# A nanobody against a Halobacteriales universal stress protein

The starting design is a nanobody that sits against a largely helical face of its target, a universal stress protein from Halobacteriales. Structures and outcomes here are all computed, so any change in binding is a prediction rather than a measurement.

Target sequence: MDASGRPVATGLLVYRYRTNVYHVALPIAPEDAYVEEKVAAVVGLPHATDAVRVTLVHVAESGTDVASVPAVADALAQFDAADVAAETVRGEGRPSEALLEAAAERDADCICVAGRDRSPAGKRQLTPGSQQILLTADRPVLVAGSVEADRGADHV

Starting nanobody: QVQLQESGGGLVQAGGSLRLSCAASGTEFSPSVMGWYRQAPGKEREFVATILKKGKTYYADSVKGRFTISRDNAKNTVYLQMNSLKPEDTAVYYCAVFEYGRGLYRYWGQGTQVTVSS

Here is the predicted structure of the unmutated complex.
Amino acid sequence: MDASGRPVATGLLVYRYRTNVYHVALPIAPEDAYVEEKVAAVVGLPHATDAVRVTLVHVAESGTDVASVPAVADALAQFDAADVAAETVRGEGRPSEALLEAAAERDADCICVAGRDRSPAGKRQLTPGSQQILLTADRPVLVAGSVEADRGADHV
Amino acid sequence: QVQLQESGGGLVQAGGSLRLSCAASGTEFSPSVMGWYRQAPGKEREFVATILKKGKTYYADSVKGRFTISRDNAKNTVYLQMNSLKPEDTAVYYCAVFEYGRGLYRYWGQGTQVTVSS
């Protein structure tokens, strides 16, 4: 603590605590098949552990414990393991509209979405929701790519 | 190459308990995340629980208070203590481990069947 009562920490982060943290809004569907892809995209941003934070947007009925919805809990665990700060927000209505509203309300710097991903031999497609986001967003959109995965016991 | 071996599944009556284990071999370092997912017939694989290297845990709402995840970093082994089992918990339970920081690698076990009869 310095004389003003403000915390004094070792290292560069204390010198820079007036620096804005880059904020990503990211949707999670109830049975989201693209959690890994979206997490990997955000974690791969420069200096993600100390310069990026995430808002996970999930459409649910009022009273839902959003953080305990299986796909949301999975995303929270993965961001925590990567040392990237994440929080949750409950949205209402259509998922693409809820995402845009949450991003606007929280002044997000960008929105992260996933498209449908197919084998390298197949065509990549955007979901209707992702296409709507790309056409209507007023901020940068990060489209998550494929995640490399080991083929463990299922493929040996 | 990481290999995962699950054990501890089986048939149990509702209200009973089982303890699953999964040992990871083929790595010198403890995985950043170890966890359990499950898949019931005709459904998508769903998240159950994870535990981070330093011990922090995450649970799906449907298992909170009944299941406890733990890990032994020296043995690269993750455990799932499942109490107060319900027929709804019937599924194939998959162990998963993954690493961050050098790309995302996720490894899956072969799965172990858990069947909860009424």
């Amino acid at each position: 603590m310095d004389a003003s009562g403000r915390p004094v920490a070792t290292g560069l982060l204390v010198y820079r605590y007036r620096t804005n943290v880059y904020h990503v809004a990211l949707p999670i569907a109830p049975e989201d098949a693209y959690v890994e892809e979206k997490v990997a995209a955000v974690v791969g941003l420069p200096h993600a552990t100390d310069a990026v934070r995430v808002t996970l947007v999930h459409v649910a009925e009022s009273g839902t414990d959003v953080a305990s919805v299986p796909a949301v809990a999975d995303a929270l665990a993965q961001f925590d393991a990567a040392d990237v700060a994440a929080e949750t927000v409950r949205g209402e209505g259509r998922p693409s509209e809820a995402l845009l509203e949450a991003a606007a309300e929280r002044d997000a710097d960008c929105i992260c979405v996933a498209g449908r991903d197919r084998s390298p031999a197949g065509k990549r497609q955007l979901t209707p929701g992702s296409q709507q986001i790309l056409l209507t967003a007023d901020r940068p959109v990060l489209v998550a790519g494929s995640v490399e995965a080991d083929r463990g016991a299922d493929h040996v | 190459q990481v290999q995962l071996q699950e054990s501890g599944g089986g048939l149990v009556q509702a209200g009973g308990s089982l303890r699953l284990s999964c040992a990871a071999s083929g790595t010198e370092f403890s995985p950043s995340v170890m966890g359990w997912y499950r898949q019931a017939p005709g459904k998508e694989r769903e998240f159950v629980a994870t535990i981070l290297k330093k011990g922090k845990t995450y649970y799906a709402d449907s298992v909170k208070g009944r299941f406890t995840i733990s890990r032994d970093n020296a043995k690269n082994t993750v455990y799932l203590q499942m109490n107060s089992l319900k027929p709804e918990d019937t599924a194939v339970y998959y162990c998963a481990v993954f690493e961050y920081g050098r790309g995302l690698y996720r490894y899956w076990g072969q799965g172990t069947q858990v069947t909860v009869s009424s």

Residues are numbered sequentially along each chain, not by an antibody scheme. The nanobody's CDR2 gathers around target D80 through L52, K56 and Y58. In CDR3, F98 and Y100 meet target Q78, while L104 and R106 reach E36. Framework residues, including Y37, F47, D61 and K64, lie along the target from S68 to D74.

Each variant carries one substitution in the nanobody and is compared with the parent, the best design so far.

## L52E

What happens if leucine 52 in CDR2 becomes glutamate? The substitution is expected to hurt. L52 packs against target D80 and A81, whereas the variant cannot be placed with confidence. Glutamate would bring a negative charge beside D80 and remove a nonpolar surface, both plausible costs.

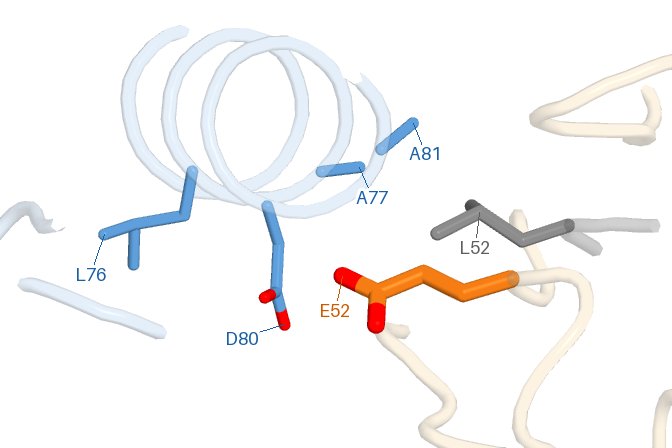
L52E near target L76, A77, D80 and A81, with the old side chain gray, the new one orange and target residues blue. These views use one predicted model apiece and draw its polar contacts as dashes; the description keeps to bonds found in a majority of the models.

## Y58K

Can lysine stand in for tyrosine 58 in CDR2? Y58K is inferior by the score. The tyrosine lies against target L76, A77 and D80 and hydrogen-bonds to D80. Lysine might pair with that aspartate, but it lacks a broad ring to cover the helix, and no reliable pose emerges.

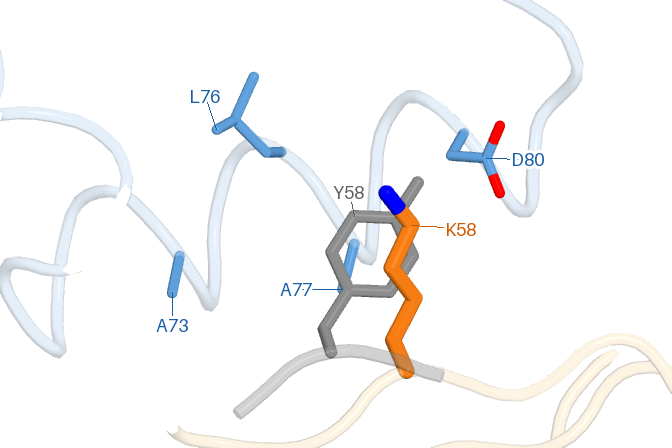
Y58K with target A73, L76, A77 and D80.

## K56F

What about phenylalanine for lysine 56, also in CDR2? This is expected to hurt binding. K56 rests against target D80 and forms a salt bridge with it, which phenylalanine cannot do. The variant's placement is uncertain, but the lost charge pair is a likely cause.

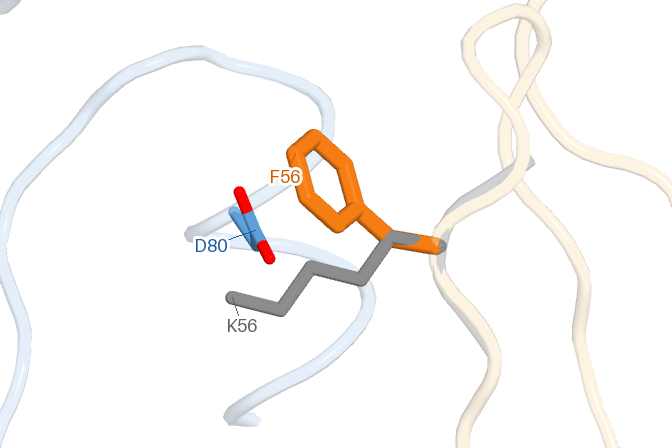
K56F laid onto the earlier design's pose, beside target D80.

## L52V

Does it matter if leucine 52 shortens to valine? By the score, the variant is inferior, and it has no dependable pose. Valine stays nonpolar but may not reach target D80 and A81 as leucine does. Avoiding charge is evidently not enough here.

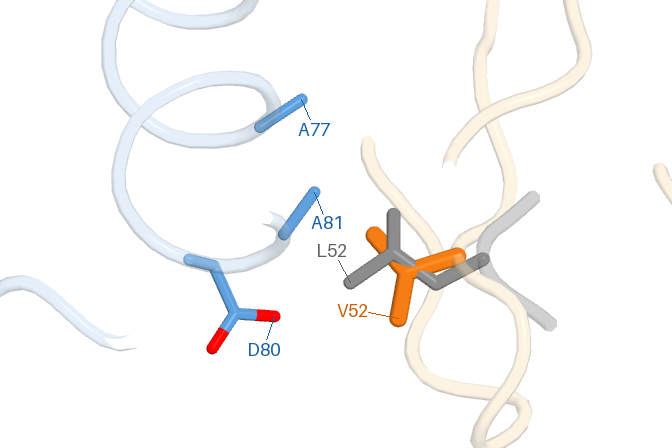
L52V with target A77, D80 and A81.

## L104N

How does asparagine fare in place of leucine 104 in CDR3? It is expected to hurt. L104 packs on target E36, while the variant's position is unresolved. Asparagine is similar in size but polar, which suggests that this spot prefers a hydrocarbon side chain.

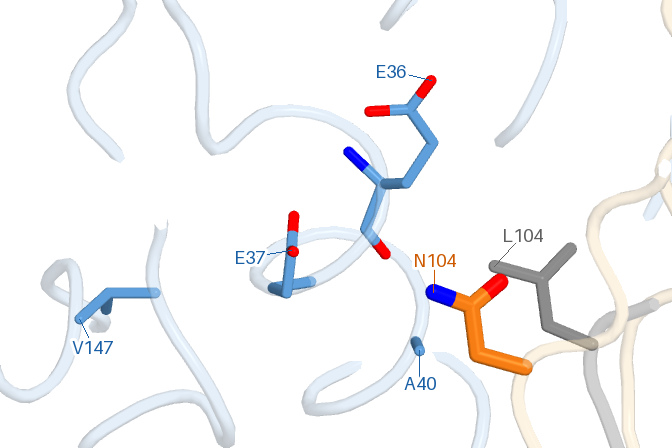
L104N with target E36, E37, A40 and V147.

## Y58H

Can histidine's ring take over from tyrosine 58? The variant is inferior by the score, with no trustworthy pose. A smaller, more polar ring may struggle to cover target L76 and A77 while also reaching D80. Together with Y58K, this points to a preference for a large aromatic side chain.

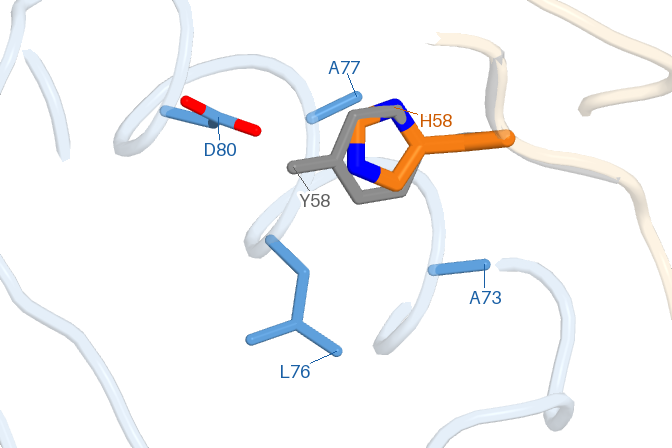
Y58H laid onto the earlier design's pose, with target A73, L76, A77 and D80.

## Y107P

What does proline do at position 107 in CDR3? Y107P is expected to hurt. The tyrosine has no steady contact with the target and the variant's docking is uncertain, so contacts do not explain this. Proline restricts the backbone and lacks an amide hydrogen, which could disturb the base of the loop.

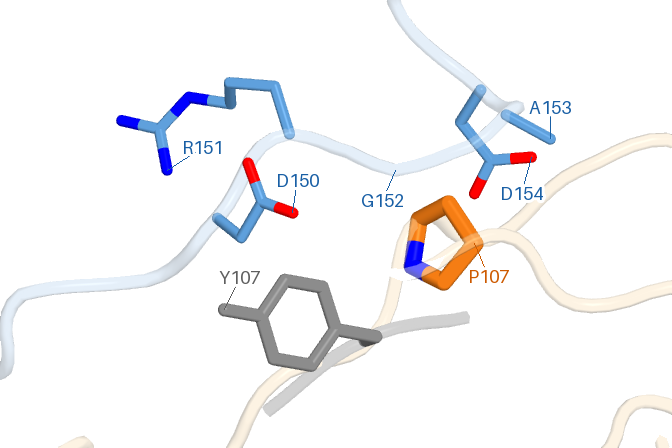
Y107P laid onto the earlier design's pose, with target D150, R151, G152, A153 and D154.

## R106P

And proline one step earlier, replacing arginine 106? The result is inferior by the score. R106 packs against target E36 and forms a salt bridge with it, while the variant finds no convincing arrangement. Lost charge and a constrained backbone could each be responsible.

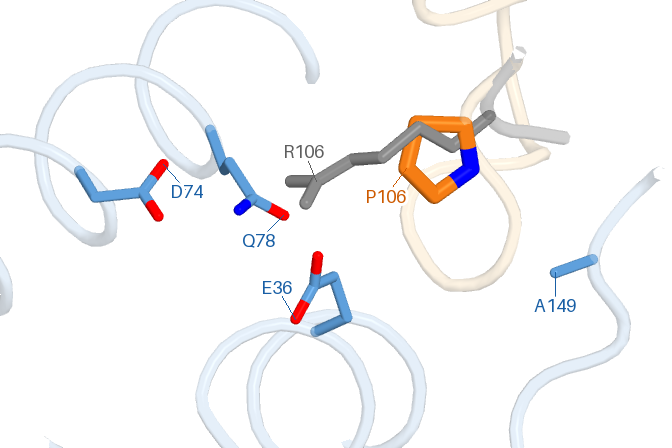
R106P laid onto the earlier design's pose, with target E36, D74, Q78 and A149.

## L52R

How does arginine do at position 52? L52R is expected to hurt, and its pose is unreliable. A positive charge might seem suited to target D80, yet glutamate, valine and arginine all fall short of leucine. The patch at D80 and A81 seems to favor leucine's particular length and nonpolar shape.

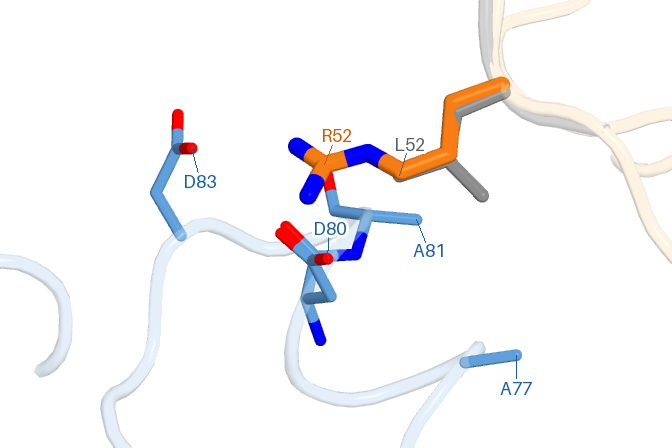
L52R laid onto the earlier design's pose, with target A77, D80, A81 and D83.

## L104V

What if leucine 104 becomes valine? This variant is far superior by the score and becomes the parent. Where leucine packs on target E36, valine packs on A40. A nonpolar side chain that branches close to the backbone plausibly fits well against alanine's methyl group, a match that polar asparagine would not offer.

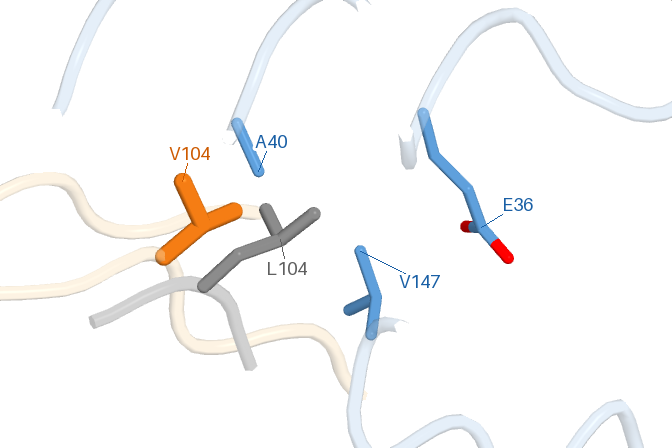
L104V with target E36, A40 and V147.

## V104I

Does one more carbon at position 104 change things? V104I is expected to make little difference, so valine stays. Isoleucine keeps the contact with target A40 and adds V39. Both side chains branch at the first carbon, which may matter more than the extra reach.

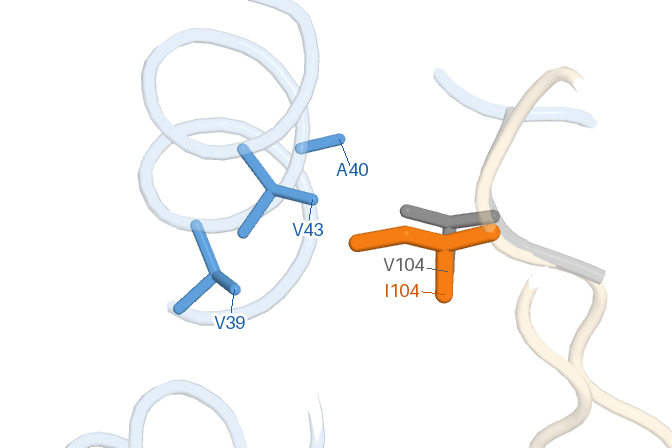
V104I with target V39, A40 and V43.

## F98Y

What follows from adding a hydroxyl to phenylalanine 98 in CDR3? F98Y is inferior by the score. Either ring packs on target Q78, but nanobody Y100 loses its hydrogen bond to Q78, while nanobody V33 gains a contact with target A81. The hydroxyl may shift the local fit unfavorably.

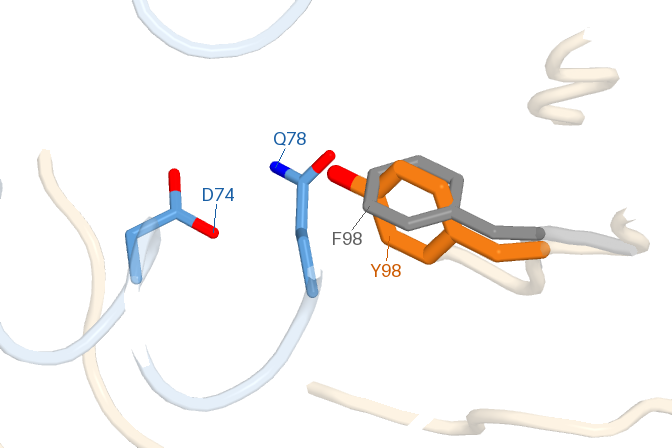
F98Y with target D74 and Q78.

## F98K

And lysine at the same position? It is expected to hurt a great deal. The ring that packs on target Q78 is gone, and the complex can no longer be modelled with confidence. Since tyrosine also falls short, position 98 appears to favor a wholly nonpolar ring.

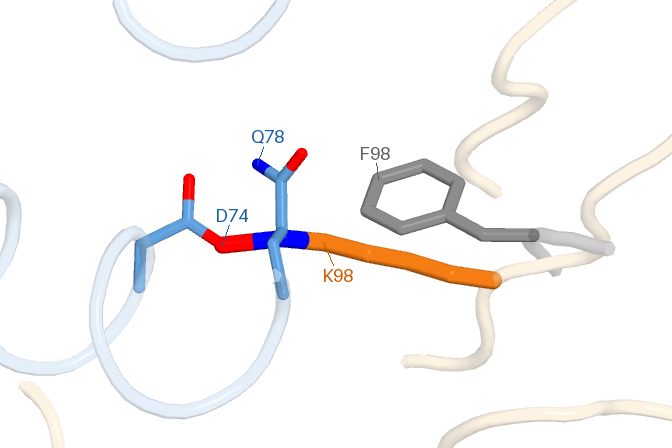
F98K with target D74 and Q78.

## E28S

What does serine for glutamate 28 in CDR1 do? By the score, the variant is about level with the parent, which is retained. Neither side chain steadily touches the target. Removing a negative charge here brings no evident gain, even against an acidic surface.

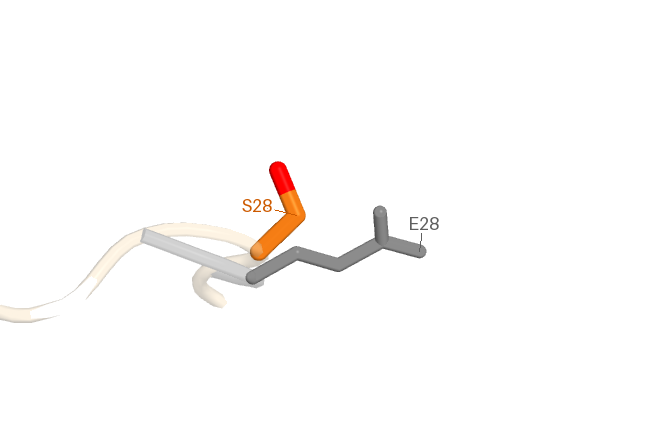
E28S, with no target residue close enough to draw.

## Y105K

What if tyrosine 105 in CDR3 becomes lysine? Y105K is expected to help greatly, and it joins L104V in the new parent. Neither residue makes a steady target contact, but the pose shifts. Nanobody V33 now packs on target A77, D80 and A81. Meanwhile, nanobody Y37 and F47 lose their packing on target D74, and Y37 its hydrogen bond as well.

The effect seems indirect. Lysine may reshape CDR3 or suit the target's overall negative charge, but the contacts do not settle the cause.

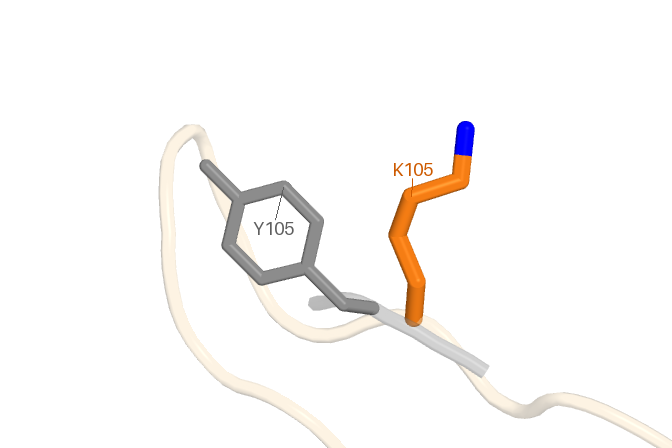
Y105K with the old binder laid onto the new pose and no target residue close enough to draw.

## V33A

What happens when valine 33 in CDR1 is trimmed to alanine? The variant is far inferior by the score, so valine stays. V33 packs on target A77, D80 and A81, whereas alanine keeps only A77. Nanobody K53 gains a hydrogen bond to the backbone of target D80, apparently too little to offset the lost packing. The small alanines of this helix likely leave room that valine fills.

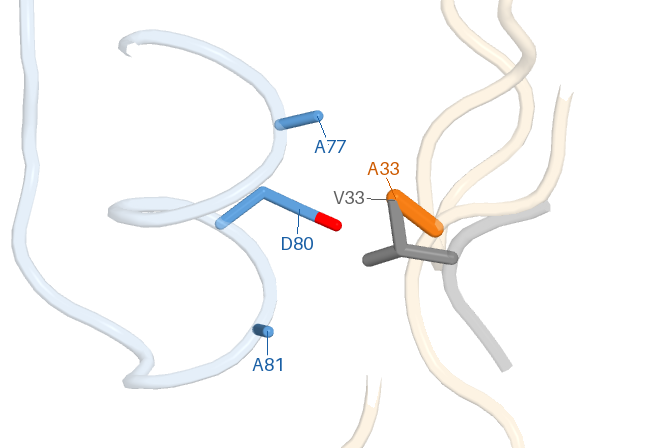
V33A with target A77, D80 and A81.

## Y100G

What if position 100 in CDR3 loses its side chain altogether? Y100G is expected to be roughly neutral, and the parent keeps tyrosine. Y100 packs on target V43 and A82, while glycine only grazes A81 and A82. The contacts do not explain this tolerance, but it suggests that the ring adds little overall in this pose.

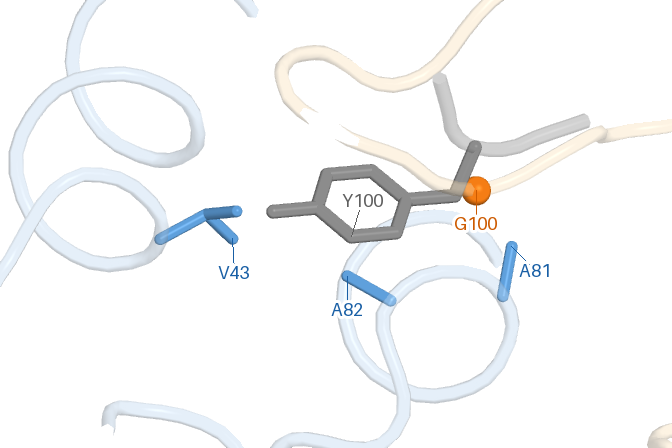
Y100G with target V43, A81 and A82.

## The final design and what the target favors

The best design carries L104V and Y105K. It is far superior to the start by the score, and its interface is predicted with confidence.

Final nanobody: QVQLQESGGGLVQAGGSLRLSCAASGTEFSPSVMGWYRQAPGKEREFVATILKKGKTYYADSVKGRFTISRDNAKNTVYLQMNSLKPEDTAVYYCAVFEYGRGVKRYWGQGTQVTVSS

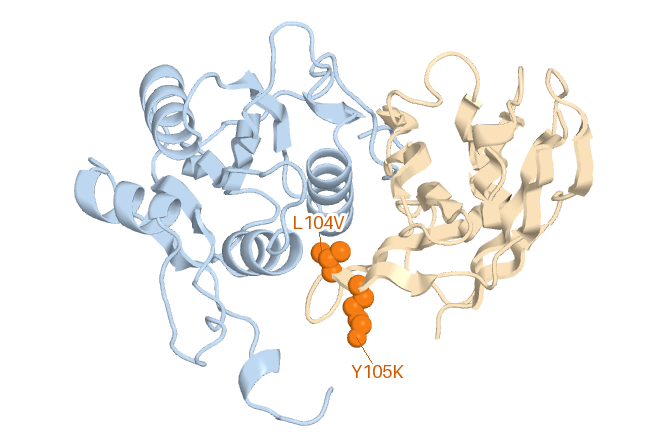
The whole final complex, with the target pale blue, the nanobody pale orange and side chains that differ from the start as orange spheres.

The predictions favor close, largely nonpolar packing along the target helix from P70 to A82. Nanobody V33 covers A77, D80 and A81, L52 meets A77 and D80, and F98 lies on A77 and Q78. Nanobody Y58 packs on A67 and L76, and F47 on P70 and A73. The favored side chains are valine at 33, leucine at 52, a large aromatic at 58 and phenylalanine at 98. Position 104, which ends up against target Q78, suits valine, with isoleucine comparable before the pose shift.

Positive charges complement this packing. Nanobody K53, K64 and R106 form salt bridges with target D83, D65 and D74, respectively, though K53 and K64 are untested. Lysine is favored at 105 despite its lack of steady contact, and over phenylalanine at 56 in the starting pose. Positions 28 and 100 tolerate the smaller residues tried.

The predictions argue against shrinking 33 or 52, putting asparagine at 104 or tyrosine at 98, and introducing proline at 106 or 107. Acidic as this target is, they also disfavor trading the packing side chains at 52, 58 and 98 for positive charges.